User: The target is a TlpA family protein disulfide reductase from the Terrabacteria group.

Target sequence: MKLRRLLAAVVLGGLLVSACTGKNAVDQTSGGQYRFVSGTGVGKTVAAADRKKAGEFTGDLLNGGKLALSESTGKVTVINFWATWCGPCTVETPQFDSVYRANKAKGVAFIGIDTKETSTSAARAFIQDNDISYPILSDEKGETAVALGKIPSNALPFTVILDKQQRVAAVYLRTLTPKDLQPVLDKLIAES

Starting minibinder: MSIEQLVKNFFYYAKGMGIDGLPREELREAFHRFYEDQKPYEPQDDEAEVYAVFEKRLDKHLAR

Computed backbone of the complex, before any changes:
């Protein structure tokens, strides 16, 4: 028993060293509060025990009014950052609306963030013409990603997915397809 | 998405880029690049039709 305990302690010590180099989605080492510097990798999520609460924000809807992130509490929430000058966003956003429509009855919310937009009139026209049914916030100064948890982004599109407790479950720093998105939603919908 | 909507979305993109006022040849080049970049995410079966629809809408755009 005592010798087996010593061997287990040595093995655990070695495993801890390996875990310090690990792929955990929470970055405690870069001076940041979040490990999302490089993103979560498509198809992957942060383990529930390692998730952190998203920062709160309230923003102006592109078509008027306000929306607070807390309004989606209890729902799996997809937060998608886009702009009209982002070519890939013009395909992703309508595809995301299809995913929203298919999943909203399962407790899924979508929030679009029209960030650093150069033509508000083109953004409104795009949303209307593509029949985008989820709310879109105007984020002209690009402050929403910082409010969420200082999500680093050098490019669009990117997507932050929150679980039902508004903890950050994934950060995807690239264009997603419905095929990329649906399995992650299914997983998070199934969680308590 | 339809070919018609893909082409409409290019013109929203062009306005966001501030290039919607460029001459015909520059808009053709911009559309070609936009379309090639979208193909992995929104493939179209008939590329000749894509460009035919683009040219028709480009004519309407330049007439304004």
């Amino acid at each position: 028993m005592k010798l087996r305990r010593l061997l287990a302690a040595v093995v655990l010590g070695g495993l801890l060293v390996s875990a310090c180099t690990g792929k955990n989605a929470v970055d405690q080492t870069s001076g940041g509060q979040y490990r999302f510097v490089s993103g979560t990798g498509v198809g992957k999520t942060v383990a529930a025990a390692d998730r952190k609460k998203a920062g709160e924000f309230t923003g102006d809807l592109l078509n008027g009014g306000k929306l607070a992130l807390s309004e989606s509490t209890g729902k799996v929430t997809v937060i998608n950052f886009w702009a009209t000058w982002c070519g890939p966003c013009t395909v992703e956003t309508p595809q995301f609306d299809s995913v929203y429509r298919a999943n909203k009855a399962k407790g899924v919310a979508f929030i679009g963030i029209d960030t650093k937009e150069t033509s508000t009139s083109a953004a409104r026209a795009f949303i209307q013409d593509n029949d985008i049914s989820y709310p879109i916030l105007s984020d002209e100064k690009g402050e929403t990603a910082v409010a969420l948890g200082k999500i680093p982004s050098n490019a669009l599109p990117f997507t932050v997915i929150l679980d039902k407790q508004q903890r950050v479950a994934a950060v995807y720093l690239r264009t997603l397809t419905p095929k990329d998105l649906q399995p992650v939603l299914d997983k998070l919908i199934a969680e308590s | 998405m339809s070919i018609e909507q893909l082409v409409k979305n290019f013109f929203y993109y062009a306005k966001g880029m501030g290039i919607d006022g460029l001459p015909r040849e520059e808009l053709r080049e911009a559309f070609h690049r936009f379309y090639e970049d979208q193909k992995p995410y929104e493939p179209q079966d008939d590329e000749a039709e894509v460009y035919a629809v683009f040219e028709k809408r480009l004519d309407k755009h330049l007439a304004r």

Advisor: Every structure and binding outcome here is predicted rather than measured.

User: Binder Met17 rests against target Trp85. Gain, loss or no change from Met17Ile?

Advisor: A large predicted loss. No reliable pose emerges. Branched isoleucine may fit the tryptophan less well than flexible methionine does.

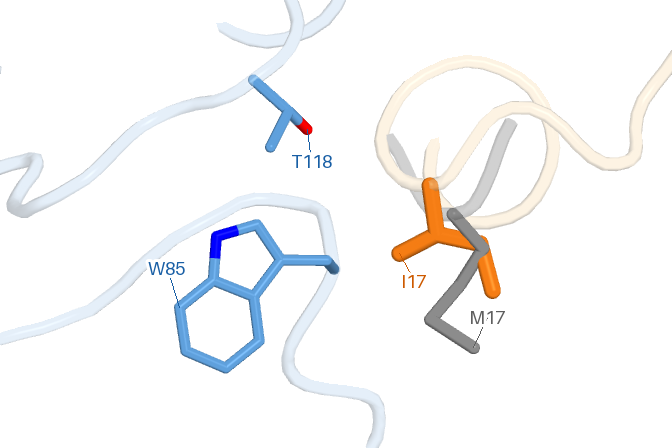
Met17Ile overlaid on the baseline pose near target Trp85 and Thr118, with the old side chain gray, the new orange and target residues blue. Dashes in these pictures mark polar contacts in a single prediction; the text follows the consensus of the predictions, so the two can differ.

User: Binder Asn9 touches target Phe126 and hydrogen-bonds to Asn130 and the Thr90 backbone, while binder Tyr13 covers target Trp85, Cys86 and Gly87. Estimate whether Asn9Leu/Tyr13Glu improves, impairs or maintains binding.

Advisor: It is expected to impair binding severely, leaving the placement uncertain. Lost hydrogen bonds or a charge replacing the ring could each be responsible.

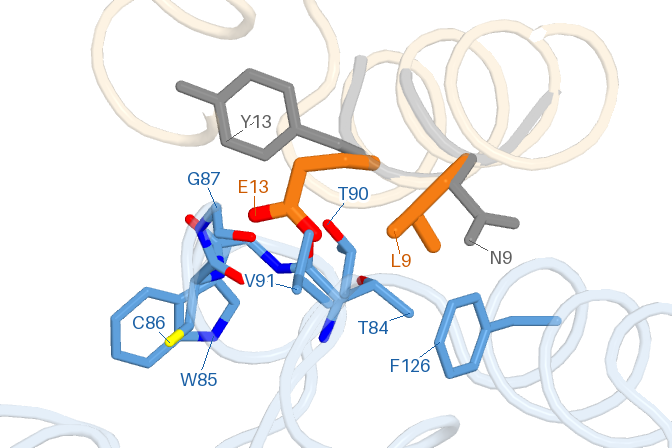
Asn9Leu/Tyr13Glu overlaid near target Trp85, Thr90 and Phe126.

User: Binder Lys15 lies against target Ala122. Where does Lys15Ala stand relative to the baseline?

Advisor: Ahead in predicted binding, so it becomes the baseline. Ala15 only grazes target Ser119 and Ala122, suggesting that a long, charged side chain is unnecessary here.

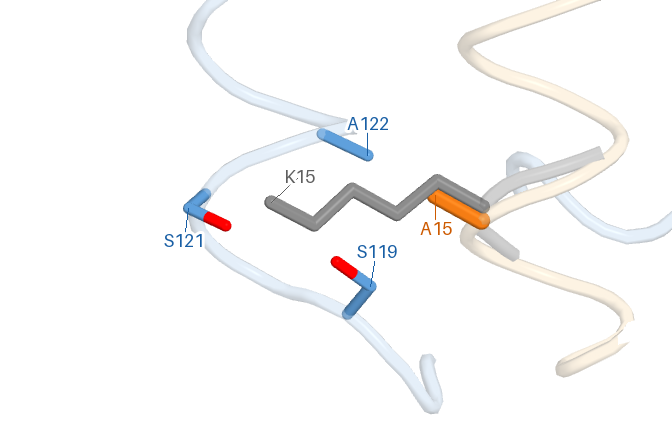
Lys15Ala beside target Ser119 and Ala122.

User: Binder Asn9 meets target Phe126 and Asn130. Binder Tyr41 touches target Thr175 and Thr177, and its backbone hydrogen-bonds to Gln95. Tighter or looser after Asn9Trp/Tyr41Ser?

Advisor: Much looser, as modelled, with no dependable pose. Tryptophan may be too bulky for position 9, though the two effects are not separated.

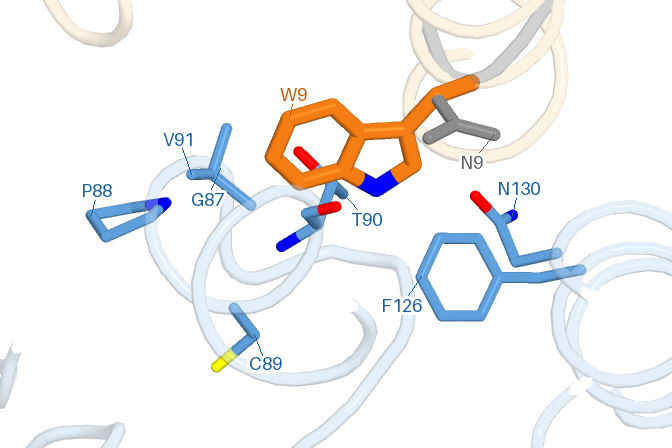
Asn9Trp overlaid near target Thr90, Phe126 and Asn130.

User: Binder Tyr13 covers target Trp85 through Gly87, and binder Ala15 skims target Ser119 and Ala122. Gain, loss or no change from Tyr13Arg/Ala15Leu?

Advisor: A steep computed loss, and the binder cannot be placed confidently. Removing the aromatic ring is a plausible cause, but leucine may contribute.

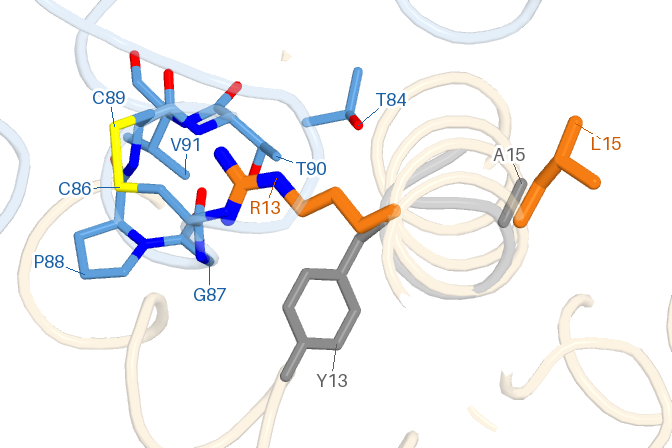
Tyr13Arg/Ala15Leu overlaid near target Cys86, Gly87 and Thr90.

User: The backbone of binder Gly16, in the first helix, hydrogen-bonds to target Thr118. Is Gly16Ala likely to improve, impair or maintain binding?

Advisor: It is predicted to impair it greatly. Ala16 keeps the bond and touches target Thr84 and Trp85, but binder Tyr13 loses target Cys86 and binder Phe34 loses target Thr90. Even a methyl group may wedge the surfaces apart.

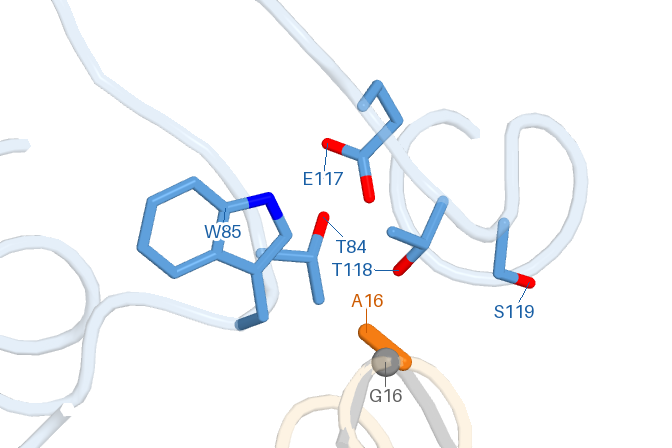
Gly16Ala near target Thr84, Trp85 and Thr118, with the old binder laid onto the new pose.

User: Binder Tyr41, in the second helix, contacts target Gln95, Thr175 and Thr177. Where does Tyr41Val stand?

Advisor: About level in predicted binding, so the baseline stays. Val41 just brushes target Val91 and Gln95, and binder Glu42 loses its contacts with both. This edge of the interface seems to contribute little.

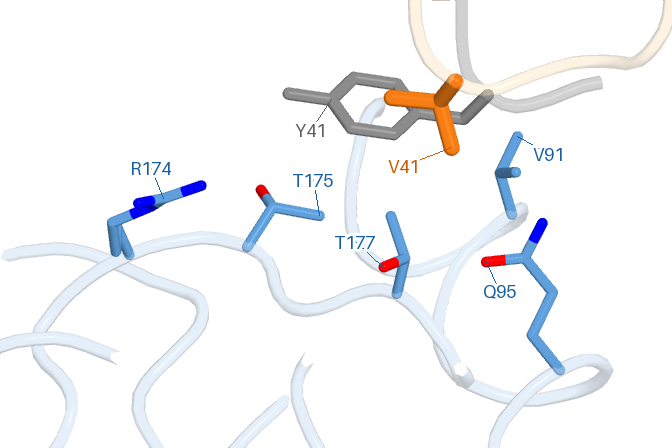
Tyr41Val beside target Val91, Gln95 and Thr175.

User: Binder Tyr13 lies across target Trp85, Cys86 and Gly87. Tighter or looser after Tyr13Leu?

Advisor: Far looser in the prediction, with no trustworthy pose. Hydrophobicity alone apparently cannot replace the broad, flat ring.

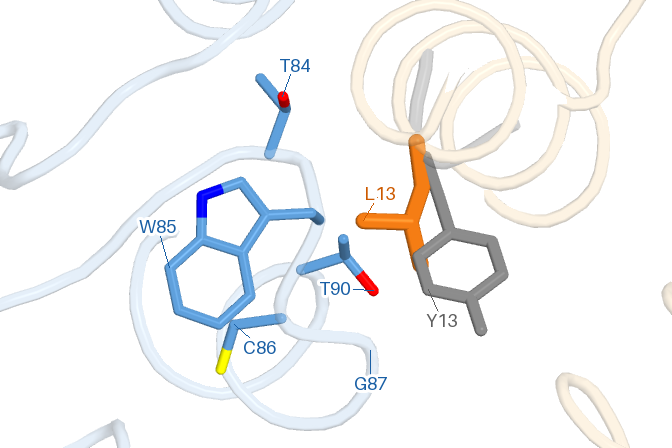
Tyr13Leu overlaid near target Trp85, Cys86 and Gly87.

User: Binder Tyr12 sits against target Ala125, Phe126 and Asp129, hydrogen-bonding to the last. Binder His32 makes no lasting target contact. Gain, loss or no change from Tyr12Phe/His32Ser?

Advisor: A predicted gain, and both substitutions join the baseline. Phe12 keeps the same packing without the hydrogen bond, while Ser32 still has no steady partner. Binder Phe34 loses target Thr90, and binder Tyr41 loses target Thr177. The hydroxyl looks dispensable, but the contacts do not explain the gain or show which substitution supplies it.

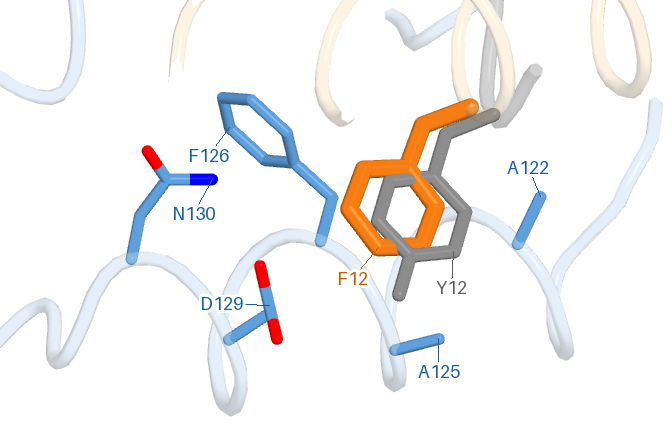
Tyr12Phe beside target Ala125, Phe126 and Asp129.

User: Binder Leu6 grazes target Val91, and binder Met17 leans on target Trp85. Estimate the effect of Leu6Met/Met17Ile on binding.

Advisor: Strong impairment is expected. Met6 has no steady contact, while Ile17 still reaches Trp85. Binder Gln38 gains a hydrogen bond to the target Gly87 backbone, and binder Met1 loses target Pro94. These changes offer no clear explanation, but Met17Ile also fares badly alone, making it the likelier cause.

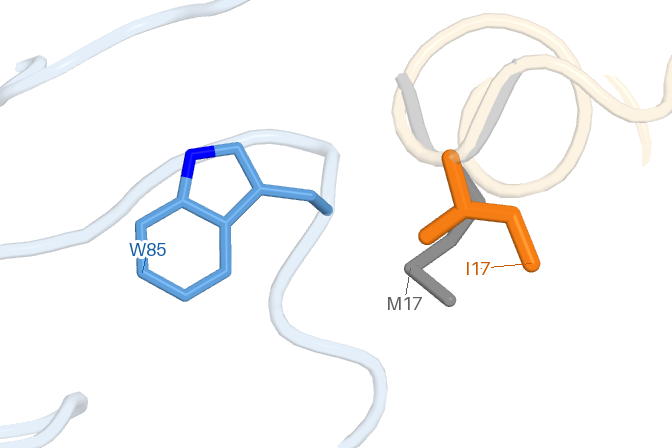
Met17Ile beside target Trp85.

User: Binder Phe34, in the second helix, rests on target Gly87. Where does Phe34Trp stand against the baseline?

Advisor: Far behind in computed binding. Trp34 holds no steady contact and the pose shifts, suggesting that the larger ring does not fit.

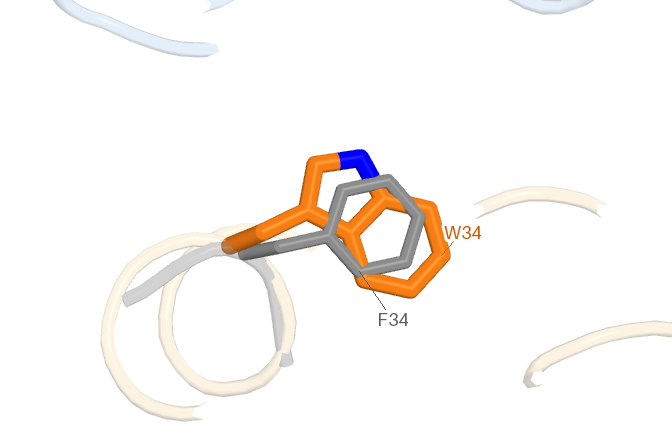
Phe34Trp, with the old binder laid onto the new pose and no target residue close enough to draw.

User: Binder Leu6 brushes target Val91, and binder Gln38 packs against it. Tighter or looser after Leu6Tyr/Gln38Arg?

Advisor: Looser, as predicted. Both new side chains touch Val91, but binder Glu42 loses target Val91 and Gln95. Similar losses are tolerated with Tyr41Val, so added bulk or charge may matter more.

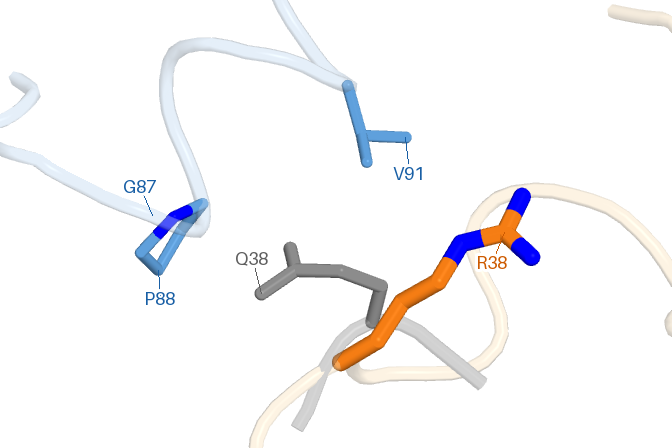
Gln38Arg beside target Gly87, Pro88 and Val91.

User: Binder Asn9 touches target Phe126 and bonds to Asn130 and the Thr90 backbone. Gain, loss or no change from Asn9Tyr?

Advisor: A heavy predicted loss, without a credible pose. The site probably needs a compact hydrogen-bonding group, consistent with the candidates carrying leucine or tryptophan there.

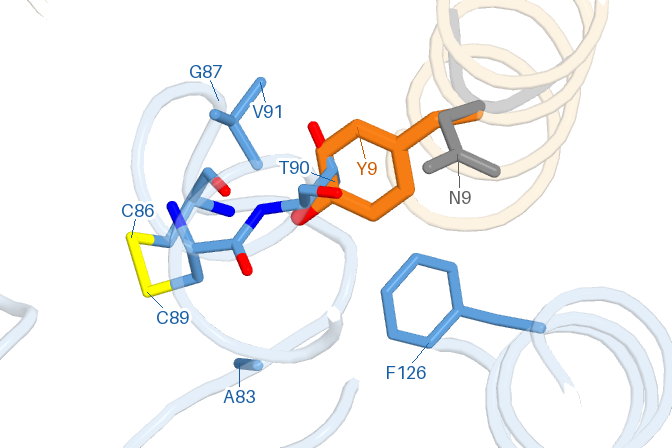
Asn9Tyr overlaid near target Thr90, Val91 and Phe126.

User: Binder Phe12 meets target Ala125, Phe126 and Asp129, and binder Tyr41 meets target Gln95 and Thr175. Does Phe12Ile/Tyr41Leu improve, impair or maintain binding?

Advisor: It sharply impairs modelled binding. The binder sits differently, with Ile12 on target Trp85 and Leu41 on target Val91 and Thr175. Since position 41 tolerates valine, losing the ring at 12 is the stronger suspect.

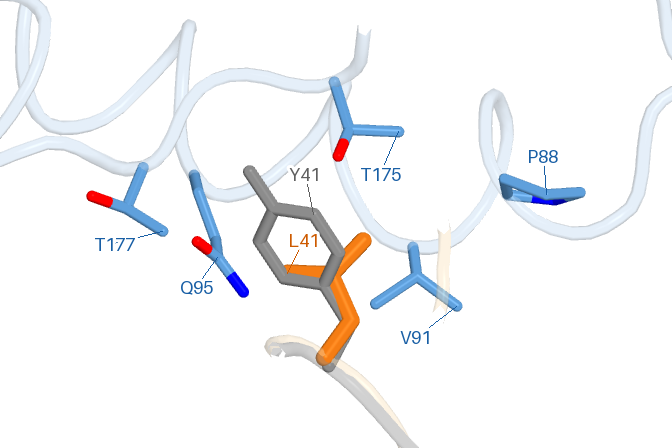
Tyr41Leu near target Val91, Gln95 and Thr175, with the old binder laid onto the new pose.

User: Binder Tyr13 spans target Trp85 through Gly87. Where does the Tyr13Ile candidate stand?

Advisor: Far behind the baseline in the prediction, with its placement unresolved. Like the other replacements here, isoleucine lacks the aromatic face that this patch seems to need.

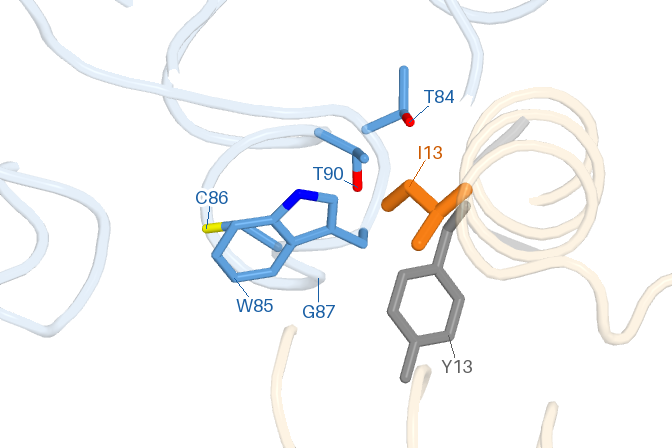
Tyr13Ile overlaid near target Trp85, Cys86 and Gly87.

User: Binder Gln5 hydrogen-bonds to target Asp129 and Asn130, and binder Lys8 forms a salt bridge with that aspartate. Tighter or looser after Gln5Met/Lys8Asp?

Advisor: Much looser, as computed, with no convincing pose. Methionine cannot reproduce the amide's bonds, and Asp8 may repel target Asp129. Either could account for the result.

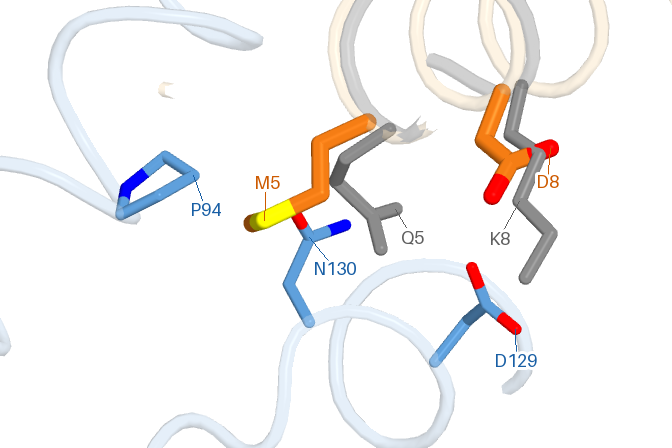
Gln5Met/Lys8Asp overlaid near target Pro94, Asp129 and Asn130.

User: Binder Gln38, in the second helix, lies against target Val91. Gain, loss or no change from Gln38Val?

Advisor: A large predicted gain, making this the baseline. Val38 nestles against target Gly87 as well as Val91. A compact, nonpolar side chain probably suits this patch better than glutamine or arginine.

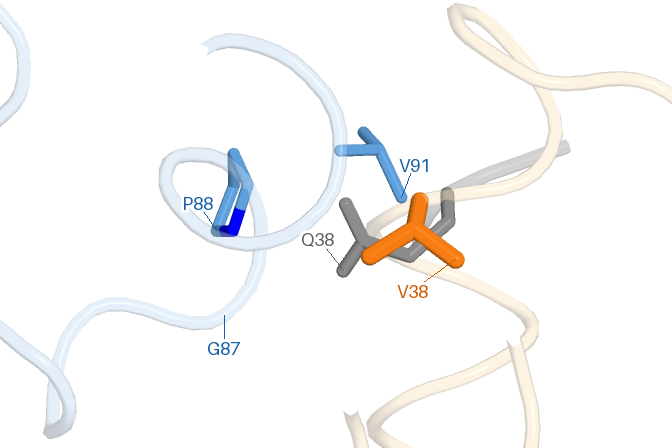
Gln38Val beside target Gly87, Pro88 and Val91.

User: Which candidate ranks highest, and what does this target want from a binder?

Advisor: The best carries Tyr12Phe/Lys15Ala/His32Ser/Gln38Val and is far ahead of the start in predicted binding, with a confidently modelled interface.

Its sequence: MSIEQLVKNFFFYAAGMGIDGLPREELREAFSRFYEDVKPYEPQDDEAEVYAVFEKRLDKHLAR

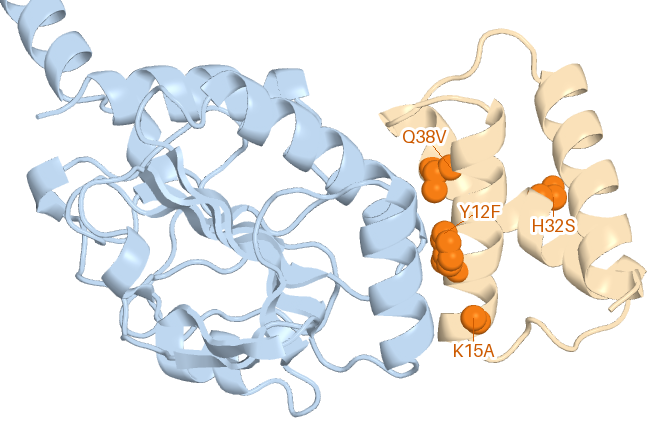
The final complex, with the target pale blue, the binder pale orange and side chains that differ from the start as orange spheres.

On the binder's first helix, the predictions favor Tyr13 and flexible Met17 against target Trp85, with Gly16 allowing a close approach. They also favor an aromatic ring at binder position 12 against target Phe126, and a small alanine at binder position 15. Binder Gln5, Lys8 and Asn9 supply polar partners for target Asp129 and Asn130, although the first two are only tested together.

On the second helix, they favor Phe34 over target Gly87 and a compact hydrophobic residue at 38 against target Gly87 and Val91. Binder position 41 accepts tyrosine or valine.

The binder changes they disfavor are extra bulk at 9, 16 or 34, nonaromatic residues at 13, isoleucine at 17 and, probably, a negative charge facing target Asp129.